Scientist: The target is the CdiI immunity protein domain-containing protein from Oceanospirillales.

Target sequence: MEWFERLADKYNLFACEQDMGITNANGDRLDEYIDIFLNHQAEDKWEWEELADLVFESANEIMLDGELSIEQTERIKLIVLEHKDKYPNQFKYWINFSNETDYPIKKLVKLGIVK

Starting minibinder: MDDFLSAADLSKFSKEVLSLAEELLRRGPGSKTSKRTIEFIKRQFTEGAFDSKRELKKAVRRLKRYDARGGEDPKFARALDELLDEIDRAA

Modelled complex:
């Protein structure tokens, strides 16, 4: 069984080798997705990157229509701060690929990196 | 924000979203889009009912992200933005 199939079975996601974050993005599950990111023992870098994208895509969904809670904001900033040196490419991707109008989460990722 | 849309507006916008999803699928999102993602798009737009303004906007934004991932088409991106604006105004 492939790594993305195992994740999908374990966490009730649609199995996607690519675009898992976009496909499974769900603002209503953001707190759950943050918990998954923090507690799941990722076996390699690409598994970690897809779980991070799941968090960022879902948070972005909330921010397009409203605001993250204070707790959600702090947890995401902490994720960025704690992982920026270990996995810098994923945070560079989120900062660089698009505009802040469609991707308001980009501002929050930037803040976590500088701190 | 008001999430209410009439049944007529829900039906109208669902058809528009499905039309744009079919257009995305016809062009092929390119080699960057997996077969499983294509299967998800097809399933979501043939089996799912969009039963609120929030769900319609979510679907449109997801199509935007897939389009951007596959090499953004400006005409398609504008059509999605216009649909989002129409959905917002219908409240």
């Amino acid at each position: 069984m492939e790594w993305f199939e195992r994740l999908a079975d374990k966490y009730n996601l649609f199995a996607c080798e690519q675009d898992m974050g976009i496909t499974n993005a769900n603002g209503d599950r953001l707190d759950e997705y943050i918990d998954i990111f923090l507690n799941h023992q990722a076996e390699d870098k690409w598994e970690w990157e897809e779980l991070a994208d799941l968090v960022f895509e879902s948070a972005n969904e909330i921010m397009l229509d409203g605001e993250l809670s204070i707790e959600q904001t702090e947890r995401i900033k902490l994720i960025v701060l704690e992982h920026k040196d270990k996995y810098p490419n994923q945070f560079k991707y989120w900062i660089n690929f698009s505009n802040e109008t469609d991707y308001p989460i980009k501002k929050l990722v930037k803040l976590g990196i500088v701190k | 924000m008001d999430d209410f849309l009439s049944a007529a507006d829900l039906s109208k916008f669902s058809k528009e979203v499905l039309s744009l999803a079919e257009e995305l699928l016809r062009r092929g999102p390119g080699s960057k889009t997996s077969k499983r993602t294509i299967e998800f798009i097809k399933r979501q737009f043939t089996e799912g009912a969009f039963d609120s303004k929030r769900e319609l906007k979510k679907a449109v934004r997801r199509l935007k992200r897939y389009d951007a991932r596959g090499g953004e088409d400006p005409k398609f991106a504008r059509a999605l933005d216009e649909l989002l604006d129409e959905i917002d105004r219908a409240a």

All structures here, and all verdicts on whether a mutation strengthens, weakens or maintains binding, are computed rather than measured.

What does Tyr66Glu do in the binder's fourth helix?

Colleague: It is expected to reduce affinity sharply. Tyr66 rests against the target's Ile22 and hydrogen-bonds to its Thr23, whereas the mutant has no reliable docking position. Glutamate probably covers that patch poorly and brings negative charge near the target's Asp19.

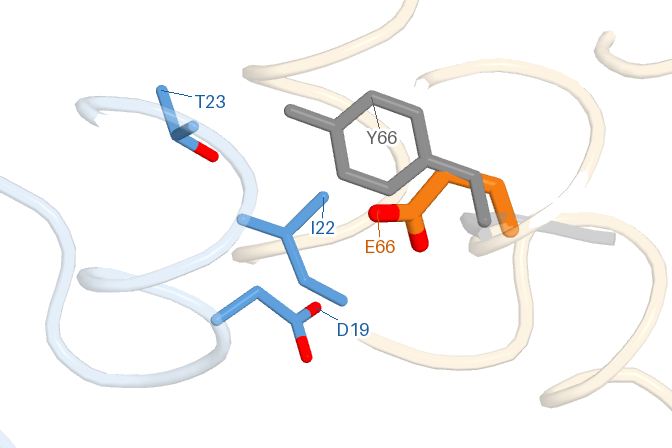
Tyr66Glu, overlaid on the earlier pose near Asp19, Ile22 and Thr23, with the old side chain gray, the new one orange and target residues blue. The close-ups each come from a single predicted structure, whose polar contacts are dashed; a bond that most other predictions lack is treated as absent in the text.

Scientist: And Arg54Lys, in the same helix?

Colleague: It is predicted to be harmless. Arg54 forms a salt bridge with the target's Asp28, while lysine finds no lasting partner, so that bridge seems dispensable. The starting design remains the running best.

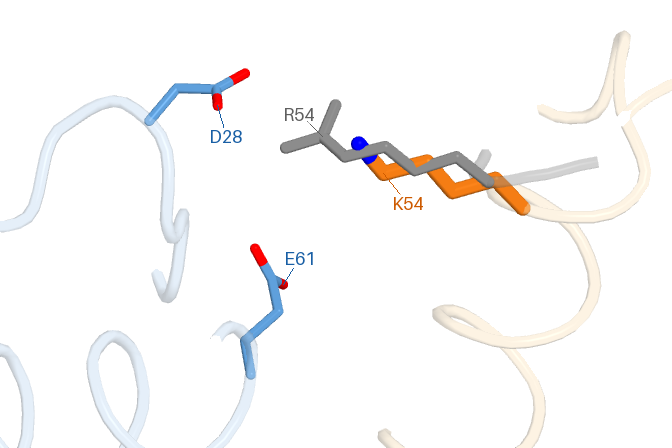
Arg54Lys with target Asp28 and Glu61.

Scientist: What about Thr33Leu, in a binder loop?

Colleague: Predicted affinity increases, and this candidate becomes the running best. Threonine only grazes the target's Gln18 and Asp19, and leucine makes no persistent contact. However, binder Ser34 now settles against target Glu17 and Gln18, while binder Arg62 loses a backbone hydrogen bond to target Ala25. The benefit may be indirect, through the loop's shape.

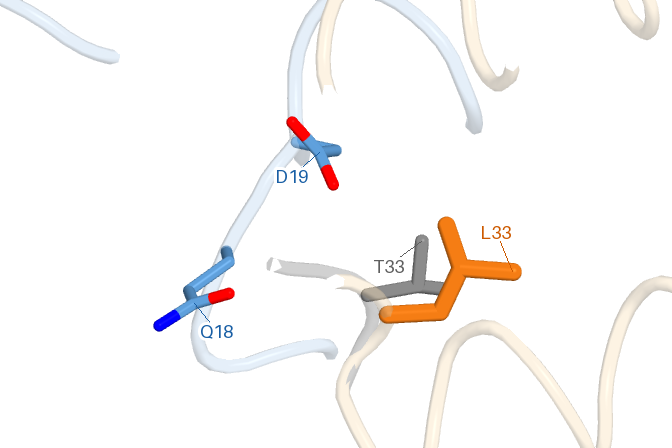
Thr33Leu with target Gln18 and Asp19.

Scientist: Next come Lys57Arg and Arg62Glu, both in helix four.

Colleague: The pair is predicted to destabilize the complex severely. Lys57 pairs with the target's Asp65 and Arg62 hydrogen-bonds to the backbone of its Ile22, but the mutant cannot be placed with confidence. I suspect the charge reversal, since glutamate cannot donate that bond and faces an acidic surface, though neither mutation is tested alone.

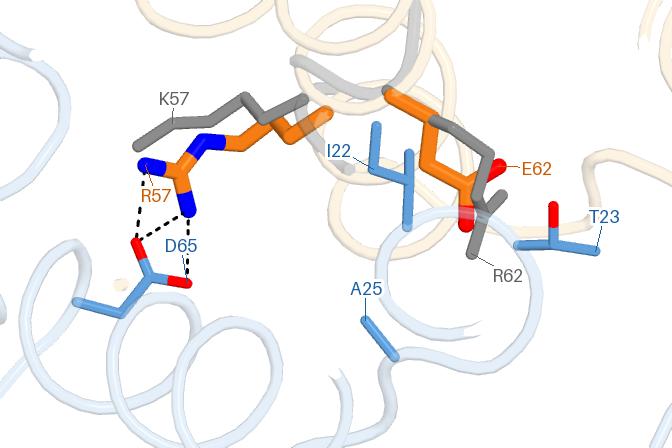
Lys57Arg and Arg62Glu with target Ile22, Thr23, Ala25 and Asp65.

Scientist: How does Lys35Arg, in helix three, fare with Tyr66Phe?

Colleague: This candidate underperforms in silico. Phenylalanine keeps the contact with the target's Ile22 but lacks the hydroxyl that bonds to Thr23. Position 35 goes from brushing target Glu17 to no stable contact, and binder Ser34 and Arg36 lose their packing against Glu17. Either mutation could be responsible.

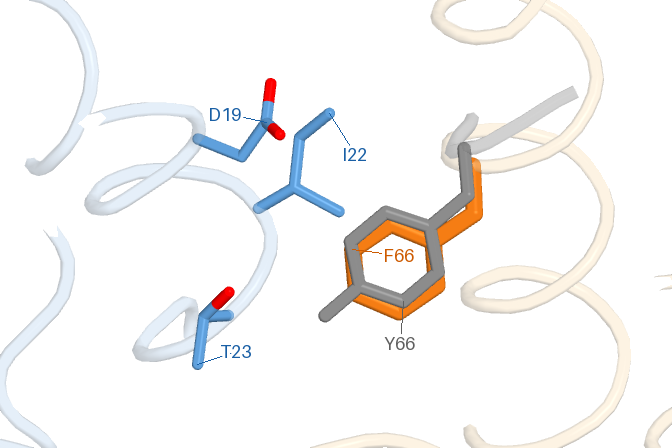
Tyr66Phe with target Asp19, Ile22 and Thr23.

Scientist: And Lys35Val with Tyr66Leu?

Colleague: Predicted affinity decreases. Valine makes no lasting contact, and leucine only skims the target's Asp19 and Ile22. Binder Thr37 picks up a hydrogen bond to target Thr23, but Ser34 loses its contacts and Arg36 its salt bridge to target Glu5. The substitutions at 66 together suggest that both ring and hydroxyl matter, although the Lys35 mutations cloud that inference.

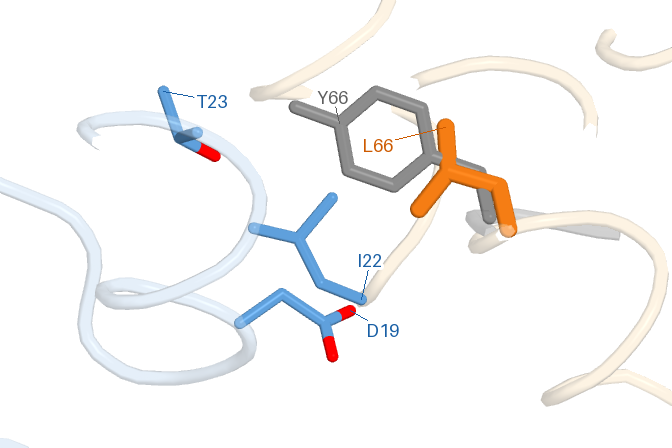
Tyr66Leu with target Asp19, Ile22 and Thr23.

Scientist: What happens with Lys64Glu and Arg69Tyr in helix four?

Colleague: They are predicted to be very harmful. Lys64 forms a salt bridge with the target's Asp102, and Arg69 forms one with Asp19 while leaning on Ile22. With both replaced, no dependable binding arrangement emerges. Removing positive charges and adding a negative one probably suits this acidic face badly.

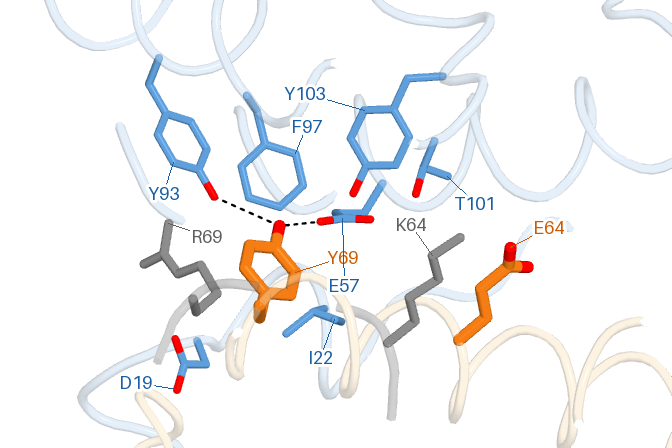
Lys64Glu and Arg69Tyr with target residues including Asp19, Ile22, Glu57 and Tyr103.

Scientist: What about Thr37Ala, in helix three?

Colleague: It is expected to reduce affinity. Threonine lightly touches the target's Cys16, Gln18, Asp19 and Thr23, while alanine retains only a faint contact with Thr23. Binder Ser34 and Arg36 also slip off target Glu17, so threonine may help position its neighbors.

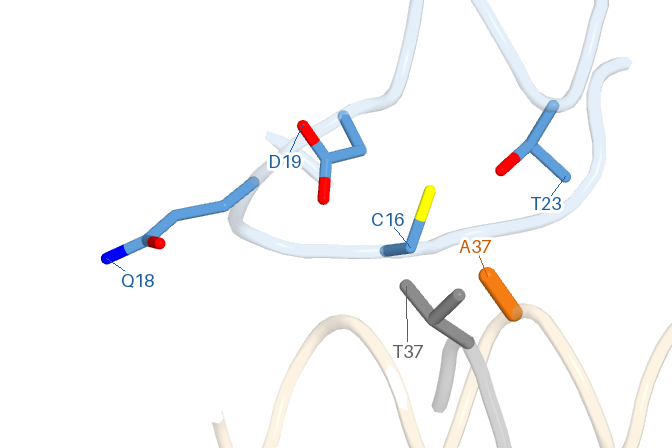
Thr37Ala with target Cys16, Gln18, Asp19 and Thr23.

Scientist: And Ser34Arg with Arg36Asn, where the loop meets that helix?

Colleague: Together they are predicted to destabilize the complex. Arginine at 34 keeps neither of serine's contacts with the target's Glu17 and Gln18. Asparagine at 36 merely grazes target Phe14, giving up the Glu5 salt bridge and the packing against Cys16 and Glu17. Adding a positive charge apparently achieves little unless it finds a partner.

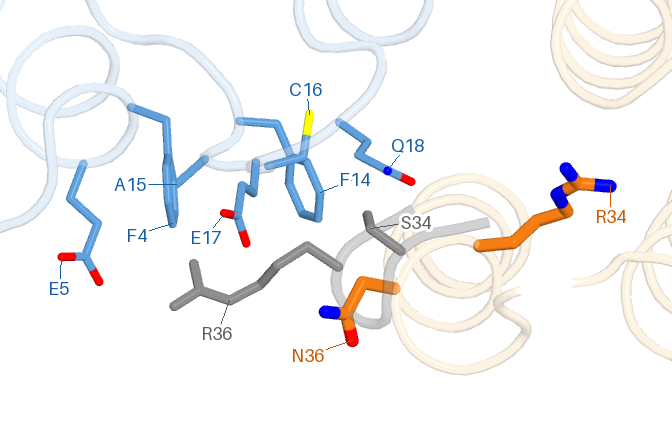
Ser34Arg and Arg36Asn with target residues including Glu5, Phe14, Cys16, Glu17 and Gln18.

Scientist: What does Ala68Pro do in helix four?

Colleague: Predicted affinity decreases steeply. Alanine has only slight contact with the target's Tyr103, yet the proline mutant has no trustworthy placement. Proline lacks the backbone hydrogen a helix needs, so it probably distorts the segment carrying binder Arg65, Tyr66 and Arg69.

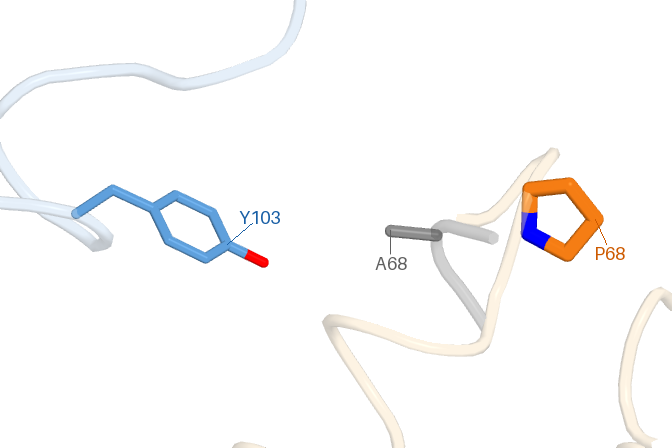
Ala68Pro with target Tyr103.

Scientist: How about Arg36Gln with Lys64Gln?

Colleague: Predicted affinity is essentially unchanged, so the Thr33Leu design stays the running best. Gln36 loses the bridge to the target's Glu5 but lies against Phe4, Ala15 and Cys16 and hydrogen-bonds to the Glu17 backbone. Gln64 gives up the bridge to target Asp102, only brushing it and Tyr103. The new contacts may offset those losses.

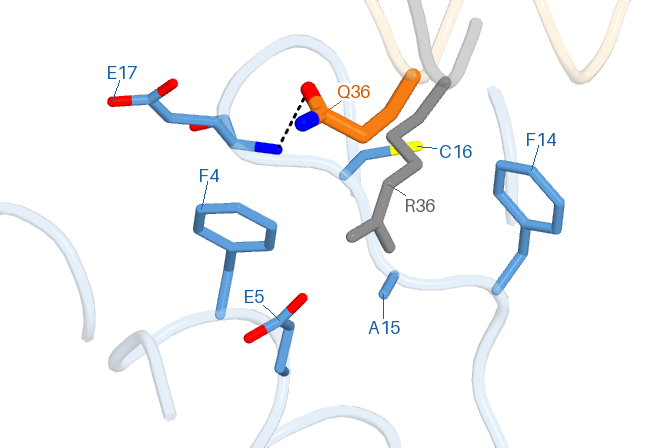
Arg36Gln with target Phe4, Glu5, Ala15, Cys16 and Glu17.

Scientist: And Lys58Arg with Gly70His, both in helix four?

Colleague: This candidate outperforms in silico and becomes the running best. Arg58 keeps lysine's salt bridge to the target's Glu61, adds one to Asp28 and hydrogen-bonds to Asn26, plausibly because its broad guanidinium group can serve several partners. His70 touches and hydrogen-bonds to target Asp19, where glycine offers no side chain. Both look useful, but their contributions cannot be separated.

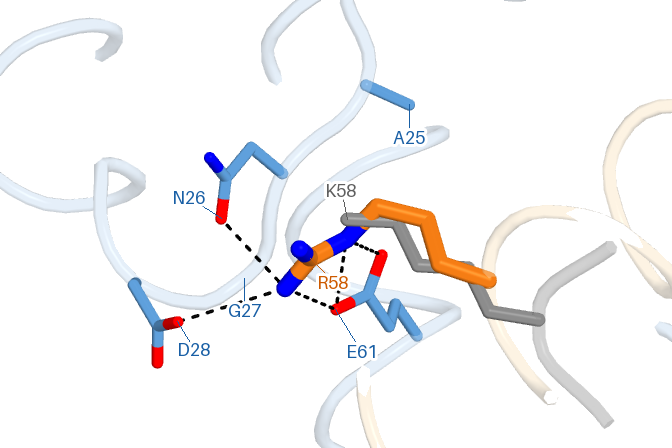
Lys58Arg with target Asn26, Asp28 and Glu61.

Scientist: What about Phe40Val, in helix three, with Arg62Lys?

Colleague: The combination is predicted to be harmful. Valine keeps contact with the target's Phe14 and gains Ala15 and Cys16, but loses Thr23. Lys62 still hydrogen-bonds to the target's Thr23 backbone and also engages Ala25, yet lacks arginine's packing against Ile22 and Thr23. Thinner coverage of that patch may be the cost.

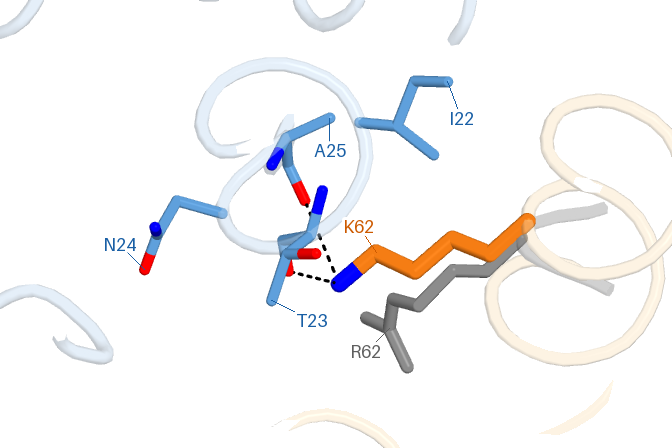
Arg62Lys with target Ile22, Thr23 and Ala25.

Scientist: Next is Arg43Thr, in helix three, with Arg69Lys.

Colleague: They are expected to enhance affinity, and both join the running best. Thr43 has less contact with the target's Phe14 than arginine does. Lys69 keeps target Asp19 and Ile22 but gives up Asp53, Glu57 and Tyr93. Binder Arg62 gains backbone hydrogen bonds to target Ile22 and Ala25, while binder Asp88 comes near the like-charged target Asp65. These mixed changes do not readily explain the gain.

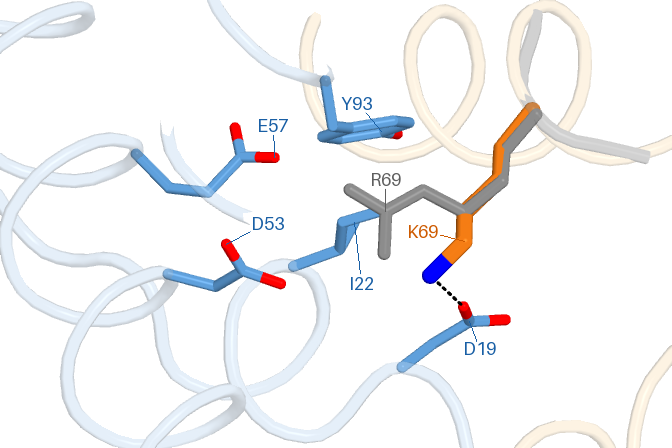
Arg69Lys with target Asp19, Ile22, Asp53, Glu57 and Tyr93.

Scientist: And Leu33Phe with Arg65Gln, in the loop and helix four?

Colleague: This candidate underperforms badly in silico. Position 33 skims the target's Gln18 and Asp19 with either side chain. Gln65 still meets target Ile22 and Tyr103, but loses Phe97 and trades the Glu57 salt bridge for a hydrogen bond. That points to losing arginine's charge and reach, though Leu33Phe may contribute.

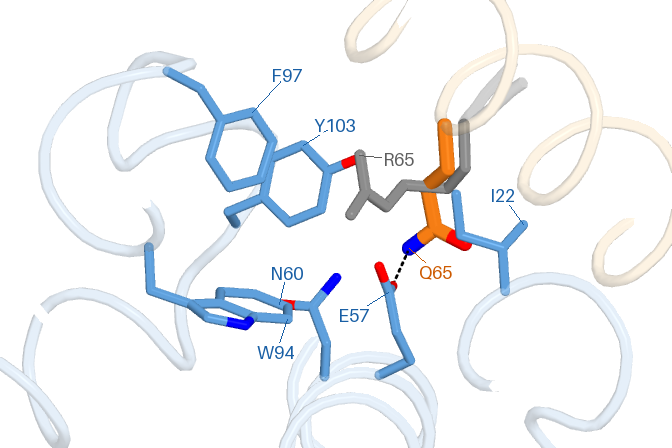
Arg65Gln with target Ile22, Glu57, Phe97 and Tyr103.

Scientist: What about Phe40Val with Lys75Ala, in helix five?

Colleague: Predicted affinity decreases. Position 75 has no regular target contact either way, and valine, like phenylalanine, touches the target's Phe14 and Thr23. Binder Gln44 gains contacts with both, while binder Glu39 loses Phe14. The contacts give no clear explanation, but both Val40 candidates fall behind, hinting that the larger ring fits better.

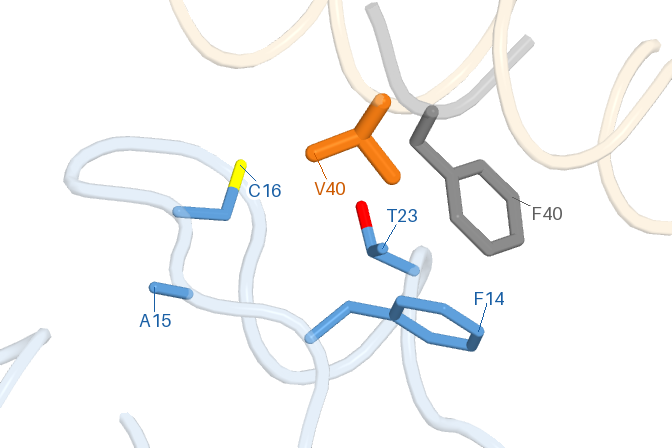
Phe40Val with target Phe14, Ala15, Cys16 and Thr23.

Scientist: Which design is best overall?

Colleague: The one carrying Thr33Leu, Arg43Thr, Lys58Arg, Arg69Lys and Gly70His. It far outperforms the starting design in silico, and its interface is modelled with confidence.

Final sequence: MDDFLSAADLSKFSKEVLSLAEELLRRGPGSKLSKRTIEFIKTQFTEGAFDSKRELKRAVRRLKRYDAKHGEDPKFARALDELLDEIDRAA

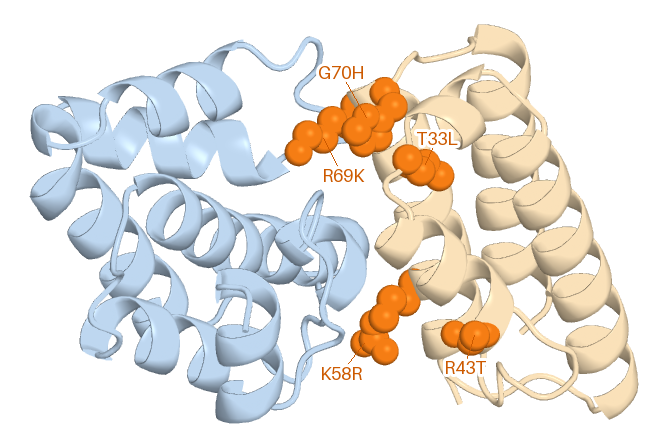
The final complex, with the target pale blue, the binder pale orange and side chains that differ from the start as orange spheres.

Scientist: So what does this target want from a binder?

Colleague: The predictions favor an intact, positively charged fourth helix against the target's acidic face. Binder Arg58 meets Asp28 and Glu61, Lys57 and Arg61 meet Asp65, Arg65 meets Glu57 and nearby aromatic rings, and Lys69 and His70 meet Asp19. Around the target's Ile22 and Thr23, they favor side chains that both pack and hydrogen-bond, as binder Arg62 and Tyr66 do.

Before that helix, they favor leucine at 33, a small serine at 34, threonine at 37 and an aromatic ring at 40 against target Phe14. Lysine is tolerated at 54, as are glutamines at 36 and 64 together. They disfavor proline in helix four, glutamate on its binding face and smaller residues at 37, 40 or 65, though much of that evidence comes from paired mutations.